# Design review: a minibinder against a Nitrosomonas DUF4375 protein

The target is a DUF4375 domain-containing protein from Nitrosomonas, and the sequence used here may be one domain of it. Its binding site combines strands, which carry several hydrophobic side chains, with neighbouring loops rich in polar ones.

Target sequence: MDKKTLCSDWEFSEPSWTPHASNCGDSLIAFIAMSNTAQFFCGITQSAIADCFGTTDLPESAMDAYKAYAPRIHAVAVELIKKGDVHGSGYYLITSELARHYFL

Starting binder, 79 residues: MKSADELVEIAVKNVERANKRKLSKKDIEFMKEAIEEIMRIGEGKSYSEIYNILAKKAKSSLEFMAIFFLAFYYKKNQQ

Predicted complex (target, then binder):
Amino acid sequence: MDKKTLCSDWEFSEPSWTPHASNCGDSLIAFIAMSNTAQFFCGITQSAIADCFGTTDLPESAMDAYKAYAPRIHAVAVELIKKGDVHGSGYYLITSELARHYFL
Amino acid sequence: MKSADELVEIAVKNVERANKRKLSKKDIEFMKEAIEEIMRIGEGKSYSEIYNILAKKAKSSLEFMAIFFLAFYYKKNQQ
Repeated sequence: MDKKTLCSDWEFSEPSWTPHASNCGDSLIAFIAMSNTAQFFCGITQSAIADCFGTTDLPESAMDAYKAYAPRIHAVAVELIKKGDVHGSGYYLITSELARHYFL
Repeated sequence: MKSADELVEIAVKNVERANKRKLSKKDIEFMKEAIEEIMRIGEGKSYSEIYNILAKKAKSSLEFMAIFFLAFYYKKNQQ
């Protein structure tokens, strides 16, 4: 299959651990999705990673899971961006609910 | 290539767009101080290293987002 992935026109920053980053009281792994001239603040919550990838509560475990599943996480973030589905925190945010829908 | 002031202007516009509101003078001053610190410490460090150093000073999700964007754009500006 020679189809481009959803990330073929997109670049993504290195991830960063962001404690207390949302108004939901959860920590997240934050990253920036980039397309040409536009940048979008994205994230996946610690709860979403734990629920879908079976990690411990340690930031290092969550970061390792992010790196292992990054292409899938990035694809969901791009989908949220295309739909204009911005979370109230200002992030295009993959919550536990969304992650269960897309990953499980 | 871009100055600290130019980076702050870009960051302010993007944070305002993402949060759908205007930033206060206090928010903007936080970002000005942040980019100055980033420029002081950032050479030789990755985007994540810079973010983690500066994030210790953040007290709100807006401030985390601002530092995140400033650190990212600073590193892109060096490339």

All structures and changes in binding described here are computed, and none is measured. At the start, binder helix 3 lies along the target loop from Ser13 to Thr18, while helix 4 covers target Ile32, Met34 and Phe41 on the strands. Each step alters the running best binder and is judged against it.

## Helix 3 and the target loop

Step 1 makes p.Asn52Ala in helix 3, where the asparagine only grazes target Trp17. Computed binding is essentially unchanged, and the start remains the running best. Alanine makes no lasting target contact, which suggests that the amide contributes little.

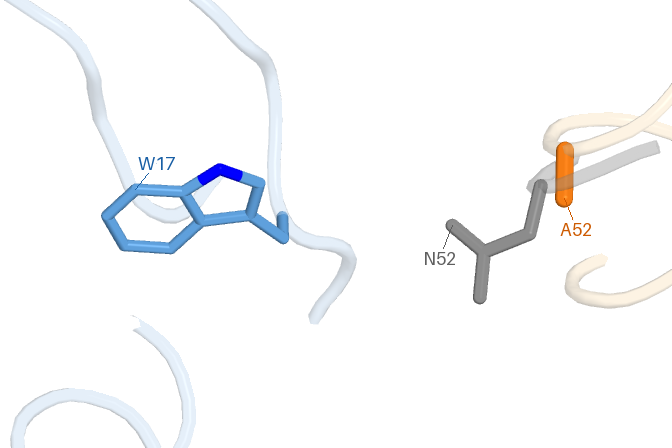
The p.Asn52Ala substitution beside target Trp17, with the old side chain gray, the new one orange and the target blue. Each close-up shows one of several predicted models, with close polar atoms joined by dashes; some don't hold up in repeat predictions, and the text doesn't count them.

## Helix 4 over the strands

Step 2 makes p.Phe68Met, replacing a ring that rests on target Ser16, Ala30, Phe31 and Ile32. The variant is predicted to bind much more tightly and becomes the running best. Methionine keeps the strand contacts and trades target Ser16 for Phe41. Hydrogen bonds also appear from binder Tyr47 to target Ser16, binder Ser48 to target Glu14, and binder Tyr51 to the backbone of target Trp17. A flexible hydrophobic chain probably fits this surface better than a rigid ring, letting helix 3 settle too.

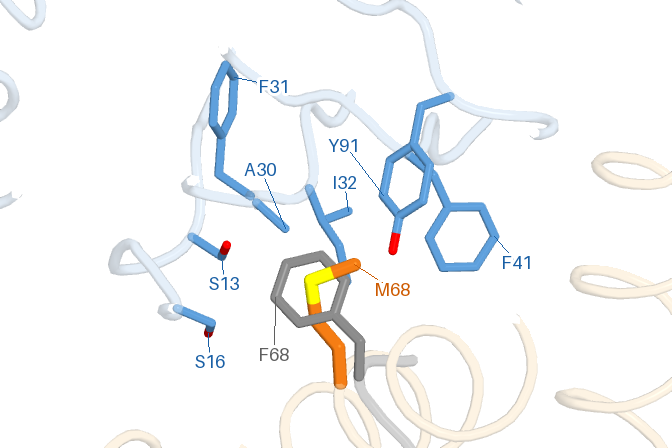
The p.Phe68Met substitution among target Ser16, Ala30, Phe31, Ile32 and Phe41.

Step 3 tries p.Met65Tyr a turn away, where methionine lies against target Phe41 and Tyr91. Computed binding drops steeply, so Met65 stays. The variant cannot be placed reliably on the target, leaving its contacts unknown. The space may be too narrow for a ring.

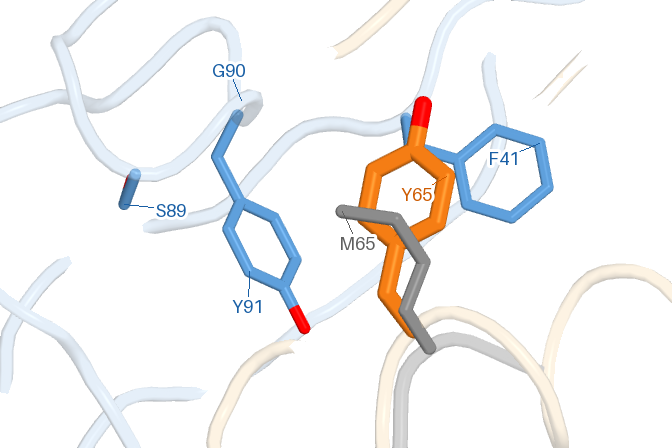
The p.Met65Tyr substitution with target Phe41, Ser89, Gly90 and Tyr91.

## Across the loop and strands

Step 4 pairs p.Tyr47Leu with p.Phe72Leu. Binder Tyr47 touches target Glu14 and hydrogen-bonds to target Ser16, while binder Phe72 covers target Ser13, Ile32 and Met34. The pair is predicted to bind much more weakly and is set aside.

Binder Leu47 only brushes the loop, and Leu72 meets target Ile32 and Gln39 but no longer Ser13 or Met34. The hydrogen bonds gained in step 2 disappear, although others form. Leucine may lack the reach of the aromatic rings, but the loss cannot be assigned to either substitution alone.

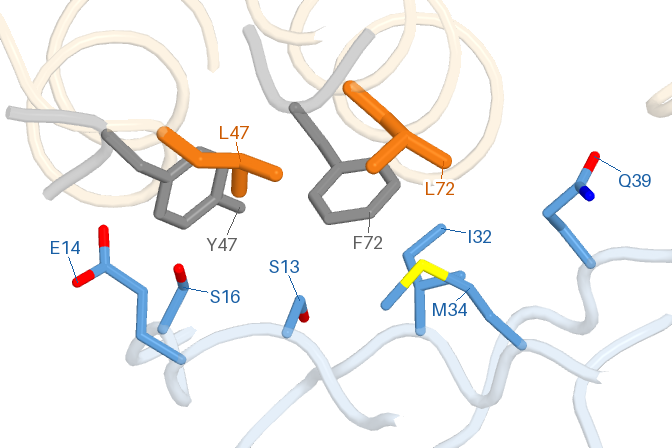
The p.Tyr47Leu and p.Phe72Leu substitutions with target Ser13, Glu14, Ser16, Ile32, Met34 and Gln39.

## Around target Gln39

In step 5, p.Phe69Tyr adds a hydroxyl to a helix 4 ring that contacts target Ile32, Gln39 and Phe41. Computed binding goes down sharply, and the running best stands. No dependable bound arrangement emerges. One possibility is that the site has no room for anything longer than phenylalanine.

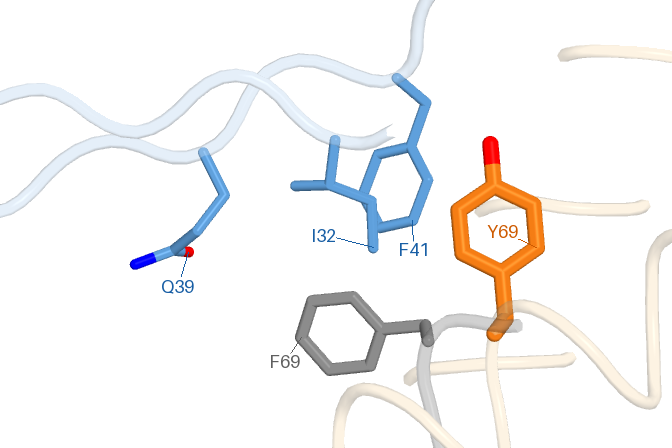
The p.Phe69Tyr substitution facing target Ile32, Gln39 and Phe41.

Step 6 makes p.Asn14Tyr in helix 1, where asparagine lightly touches target Gln39 and Phe41. This variant is predicted to bind more weakly and is not kept. Tyrosine packs against both residues, and the backbone of binder Ser48 gains a hydrogen bond to target Glu14. These added contacts do not explain the decline.

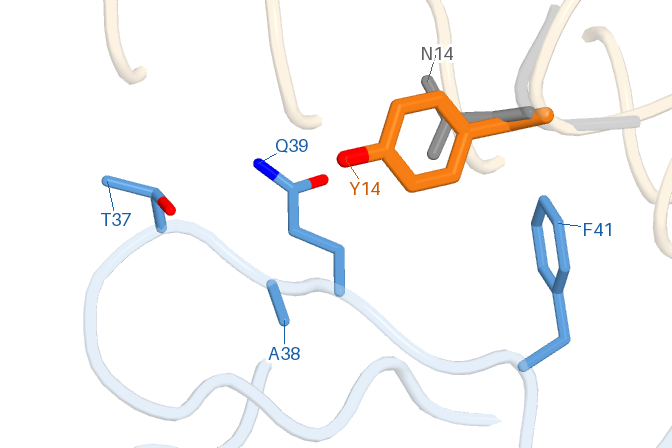
The p.Asn14Tyr substitution near target Thr37, Ala38, Gln39 and Phe41.

## The target loop from Ser13 to Asn23

Step 7 makes p.Tyr47Lys, replacing the ring that lies on target Glu14 and the hydroxyl that bonds to target Ser16. Predicted binding is far weaker, so Tyr47 stays. The variant's placement is too uncertain for contacts to be read. Lysine could in principle pair with the glutamate, but its charge apparently does not make up for the tyrosine.

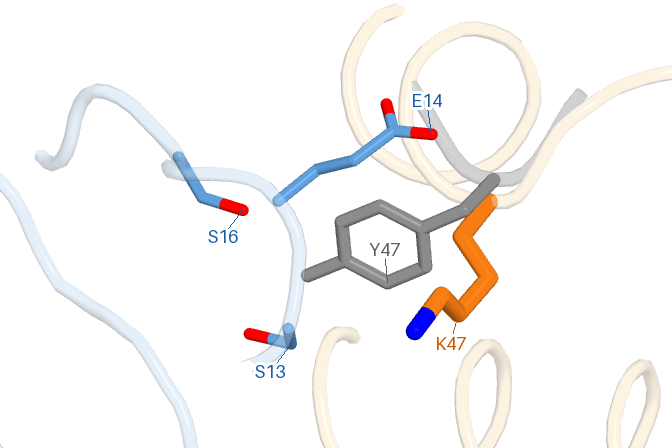
The p.Tyr47Lys variant laid onto the earlier design's pose, with target Ser13, Glu14 and Ser16.

Step 8 introduces p.Ser61Phe early in helix 4, where serine touches and hydrogen-bonds to target Asn23. Computed binding falls a long way, and serine is retained. The model finds no trustworthy position for this binder. A bulky ring plausibly crowds the nearby target loops.

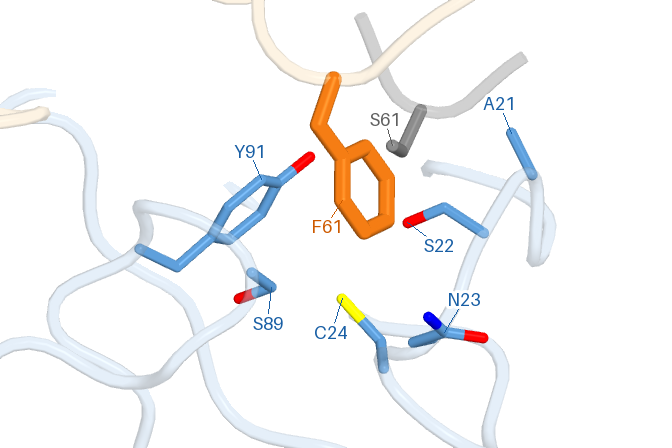
The p.Ser61Phe substitution with target Ser22, Asn23, Ser89 and Tyr91.

## Around target Phe41

Step 9 makes p.Phe69Ser, removing the ring that sits on target Ile32, Gln39 and Phe41. Computed binding goes up, and this becomes the running best. Serine still touches target Phe41 and now hydrogen-bonds to target Gln39, against which binder Asn14 also packs. Binder Tyr47 and Tyr51 lose their hydrogen bonds to target Ser16 and Thr18. Read with step 5, this suggests that a hydroxyl suits the position when a short side chain carries it.

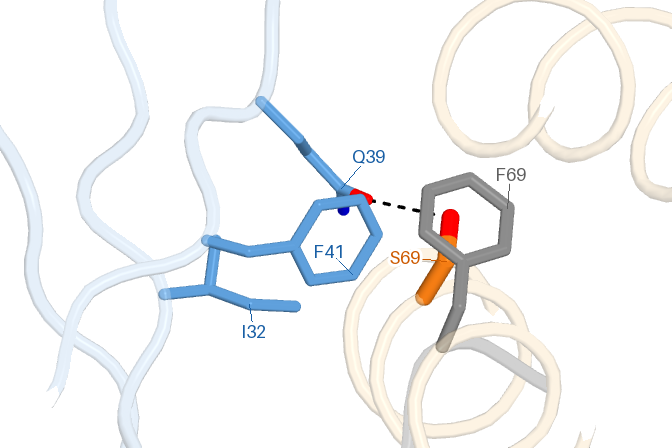
The p.Phe69Ser substitution facing target Ile32, Gln39 and Phe41.

Step 10 tries p.Met65Leu, where methionine now contacts target Phe41, Gly90 and Tyr91. The variant is predicted to bind much more weakly and is dropped. Leucine touches the same residues, so its partners alone do not explain the result. Elsewhere some contacts form while others break, including binder Phe72 with target Phe12 and binder Lys76 with target Met34. Since tyrosine also fares badly, the position probably needs methionine's slim, unbranched shape.

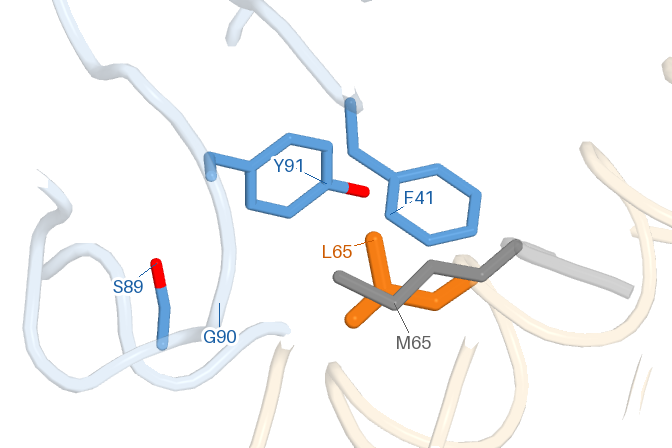
The p.Met65Leu substitution with target Phe41, Ser89, Gly90 and Tyr91.

Step 11 places p.Asn19Lys in helix 1, at a residue with no persistent target contact. Predicted binding hardly moves, and the substitution is not carried forward. Lysine reaches the backbone of target Ser89 with a hydrogen bond. Such a peripheral bond may only just repay the cost of displacing water and restraining a long chain.

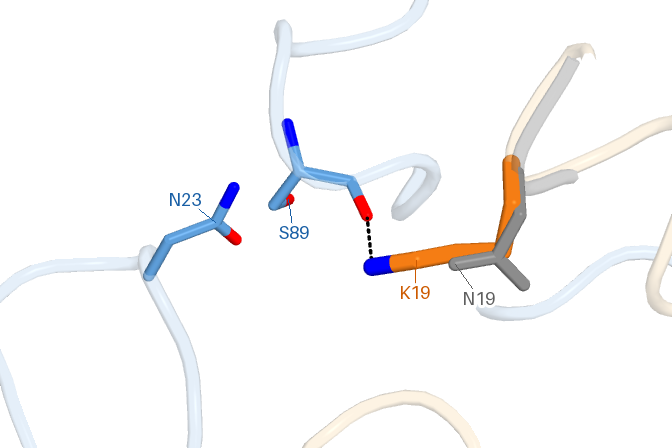
The p.Asn19Lys substitution near target Asn23 and Ser89.

Step 12 makes p.Met68Phe, returning the starting residue to a binder that now carries Ser69. The methionine lies on target Ala30, Phe31, Ile32 and Phe41. Computed binding goes down by a wide margin, so Met68 stays. The ring misses target Phe41 while keeping the other partners. This mirrors step 2 and supports the inference that methionine's reach across the strands matters.

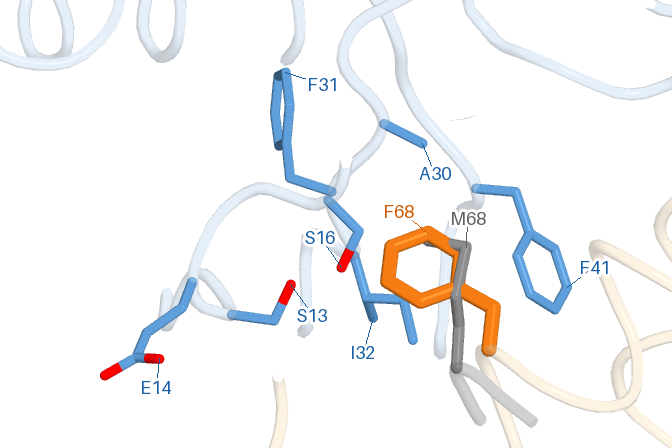
The p.Met68Phe substitution among target Ala30, Phe31, Ile32 and Phe41.

## The start of helix 4

Step 13 makes p.Ser61Pro, where serine now rests against target Ser22. The two designs are predicted to bind about equally, and Ser61 remains. Proline touches target Asn23 instead. It is often tolerated in the first turn of a helix, and the contrast with phenylalanine suggests that compactness matters more here than a hydroxyl.

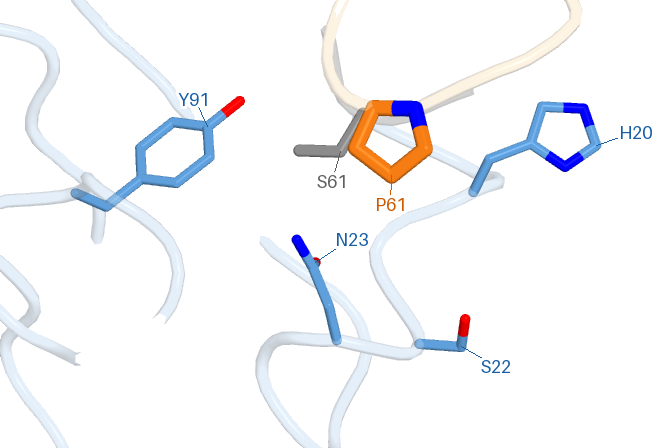
The p.Ser61Pro substitution with target His20, Ser22, Asn23 and Tyr91.

## Helix 1 beside the strands

Step 14 tries p.Asn14Thr. In the running best, this asparagine packs against target Gln39 and Phe41 and hydrogen-bonds to the glutamine. Computed binding stays about level, and asparagine is kept. Threonine preserves the packing without the hydrogen bond, so that bond seems dispensable.

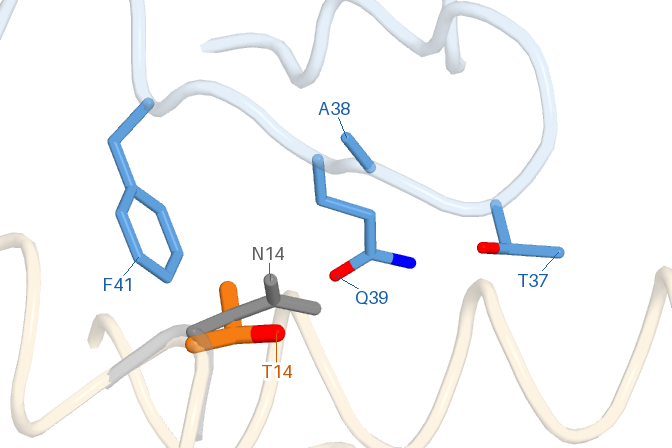
The p.Asn14Thr substitution near target Thr37, Ala38, Gln39 and Phe41.

Step 15 makes p.Asn14Lys, replacing the same amide beside target Gln39 and Phe41. Predicted binding weakens, leaving the running best unchanged. Lysine hydrogen-bonds to target Gln39 and touches target Phe41, but binder Ser69 loses its bond to that glutamine as binder Tyr73 gains one. Taken with tyrosine and threonine, the result suggests that large side chains fit this position less well than compact ones.

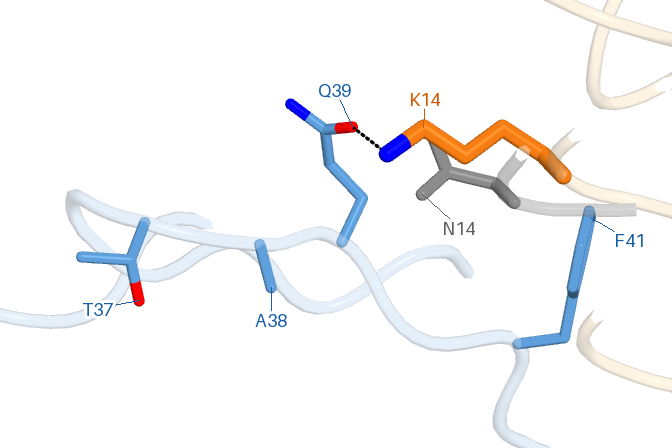
The p.Asn14Lys substitution near target Thr37, Ala38, Gln39 and Phe41.

## The flanks at target His20 and Thr37

Step 16 combines p.Phe64Asp and p.Tyr73Leu in helix 4. Binder Phe64 lies on target Thr18 and Pro19, while binder Tyr73 touches target Gln39 and hydrogen-bonds to the backbone of target Thr37. The variant is predicted to bind more tightly, and both substitutions enter the running best.

Aspartate hydrogen-bonds to target Thr18 and contacts target His20, while leucine stays against target Gln39. Binder Ile10 and Asn14 now engage target Thr37, although a few contacts go, including binder Met68 with target Phe31. A carboxylate may suit the polar loop, and the smaller leucine may make room for helix 1. Neither substitution is tested alone, so the credit belongs to the pair.

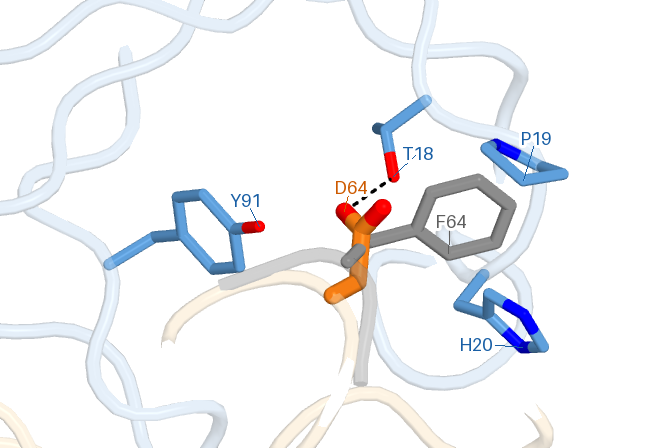
The p.Phe64Asp substitution with target Thr18, Pro19, His20 and Tyr91.

Step 17 makes p.Ala58Asn in the binder loop before helix 4, where the alanine backbone hydrogen-bonds to target His20. Computed binding shows no clear change, and Ala58 stays. Asparagine keeps the same bond, and binder Asp64 gains bonds to target His20 while some packing is lost elsewhere. A contact made through the backbone probably depends little on which of these side chains is present.

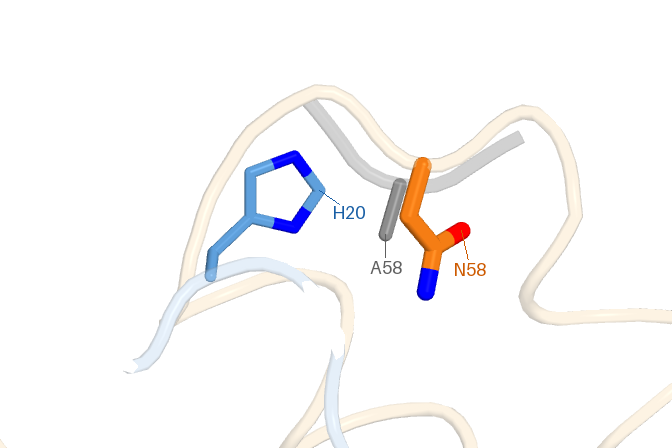
The p.Ala58Asn substitution beside target His20.

## The whole interface

The best design overall comes from step 16. It carries p.Phe64Asp, p.Phe68Met, p.Phe69Ser and p.Tyr73Leu, and is predicted to bind much more tightly than the start, with a confidently modelled interface.

Final binder: MKSADELVEIAVKNVERANKRKLSKKDIEFMKEAIEEIMRIGEGKSYSEIYNILAKKAKSSLEDMAIMSLAFLYKKNQQ

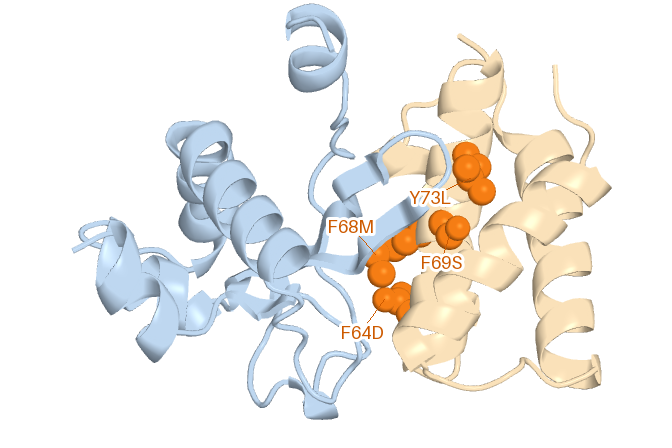
The final complex, with the target pale blue, the binder pale orange and the side chains that differ from the start as orange spheres.

## What the site wants from a binder

The predictions favor flexible, unbranched hydrophobic side chains at the centre, with binder Met65 and Met68 together covering target Ile32, Phe41 and Tyr91. Beside them, position 69 does best with a small polar serine that bonds to target Gln39. On helix 3, Tyr47 is favored against target Ser13 and Glu14, supported by the untested Ser48 and Tyr51. Binder Phe72 bridges loop and strands and is worth keeping, though its only replacement comes in a pair. Binder Asp64 and Leu73 are favored together.

The predictions argue against aromatic rings at binder positions 61, 65, 68 and 69, leucine at 65, lysine at 47, leucines at 47 and 72 together, and large side chains at 14. The substitutions tried at 19, 52 and 58 make little difference. Overall, computed binding appears to reward a close fit at the centre more than extra contacts at the edge.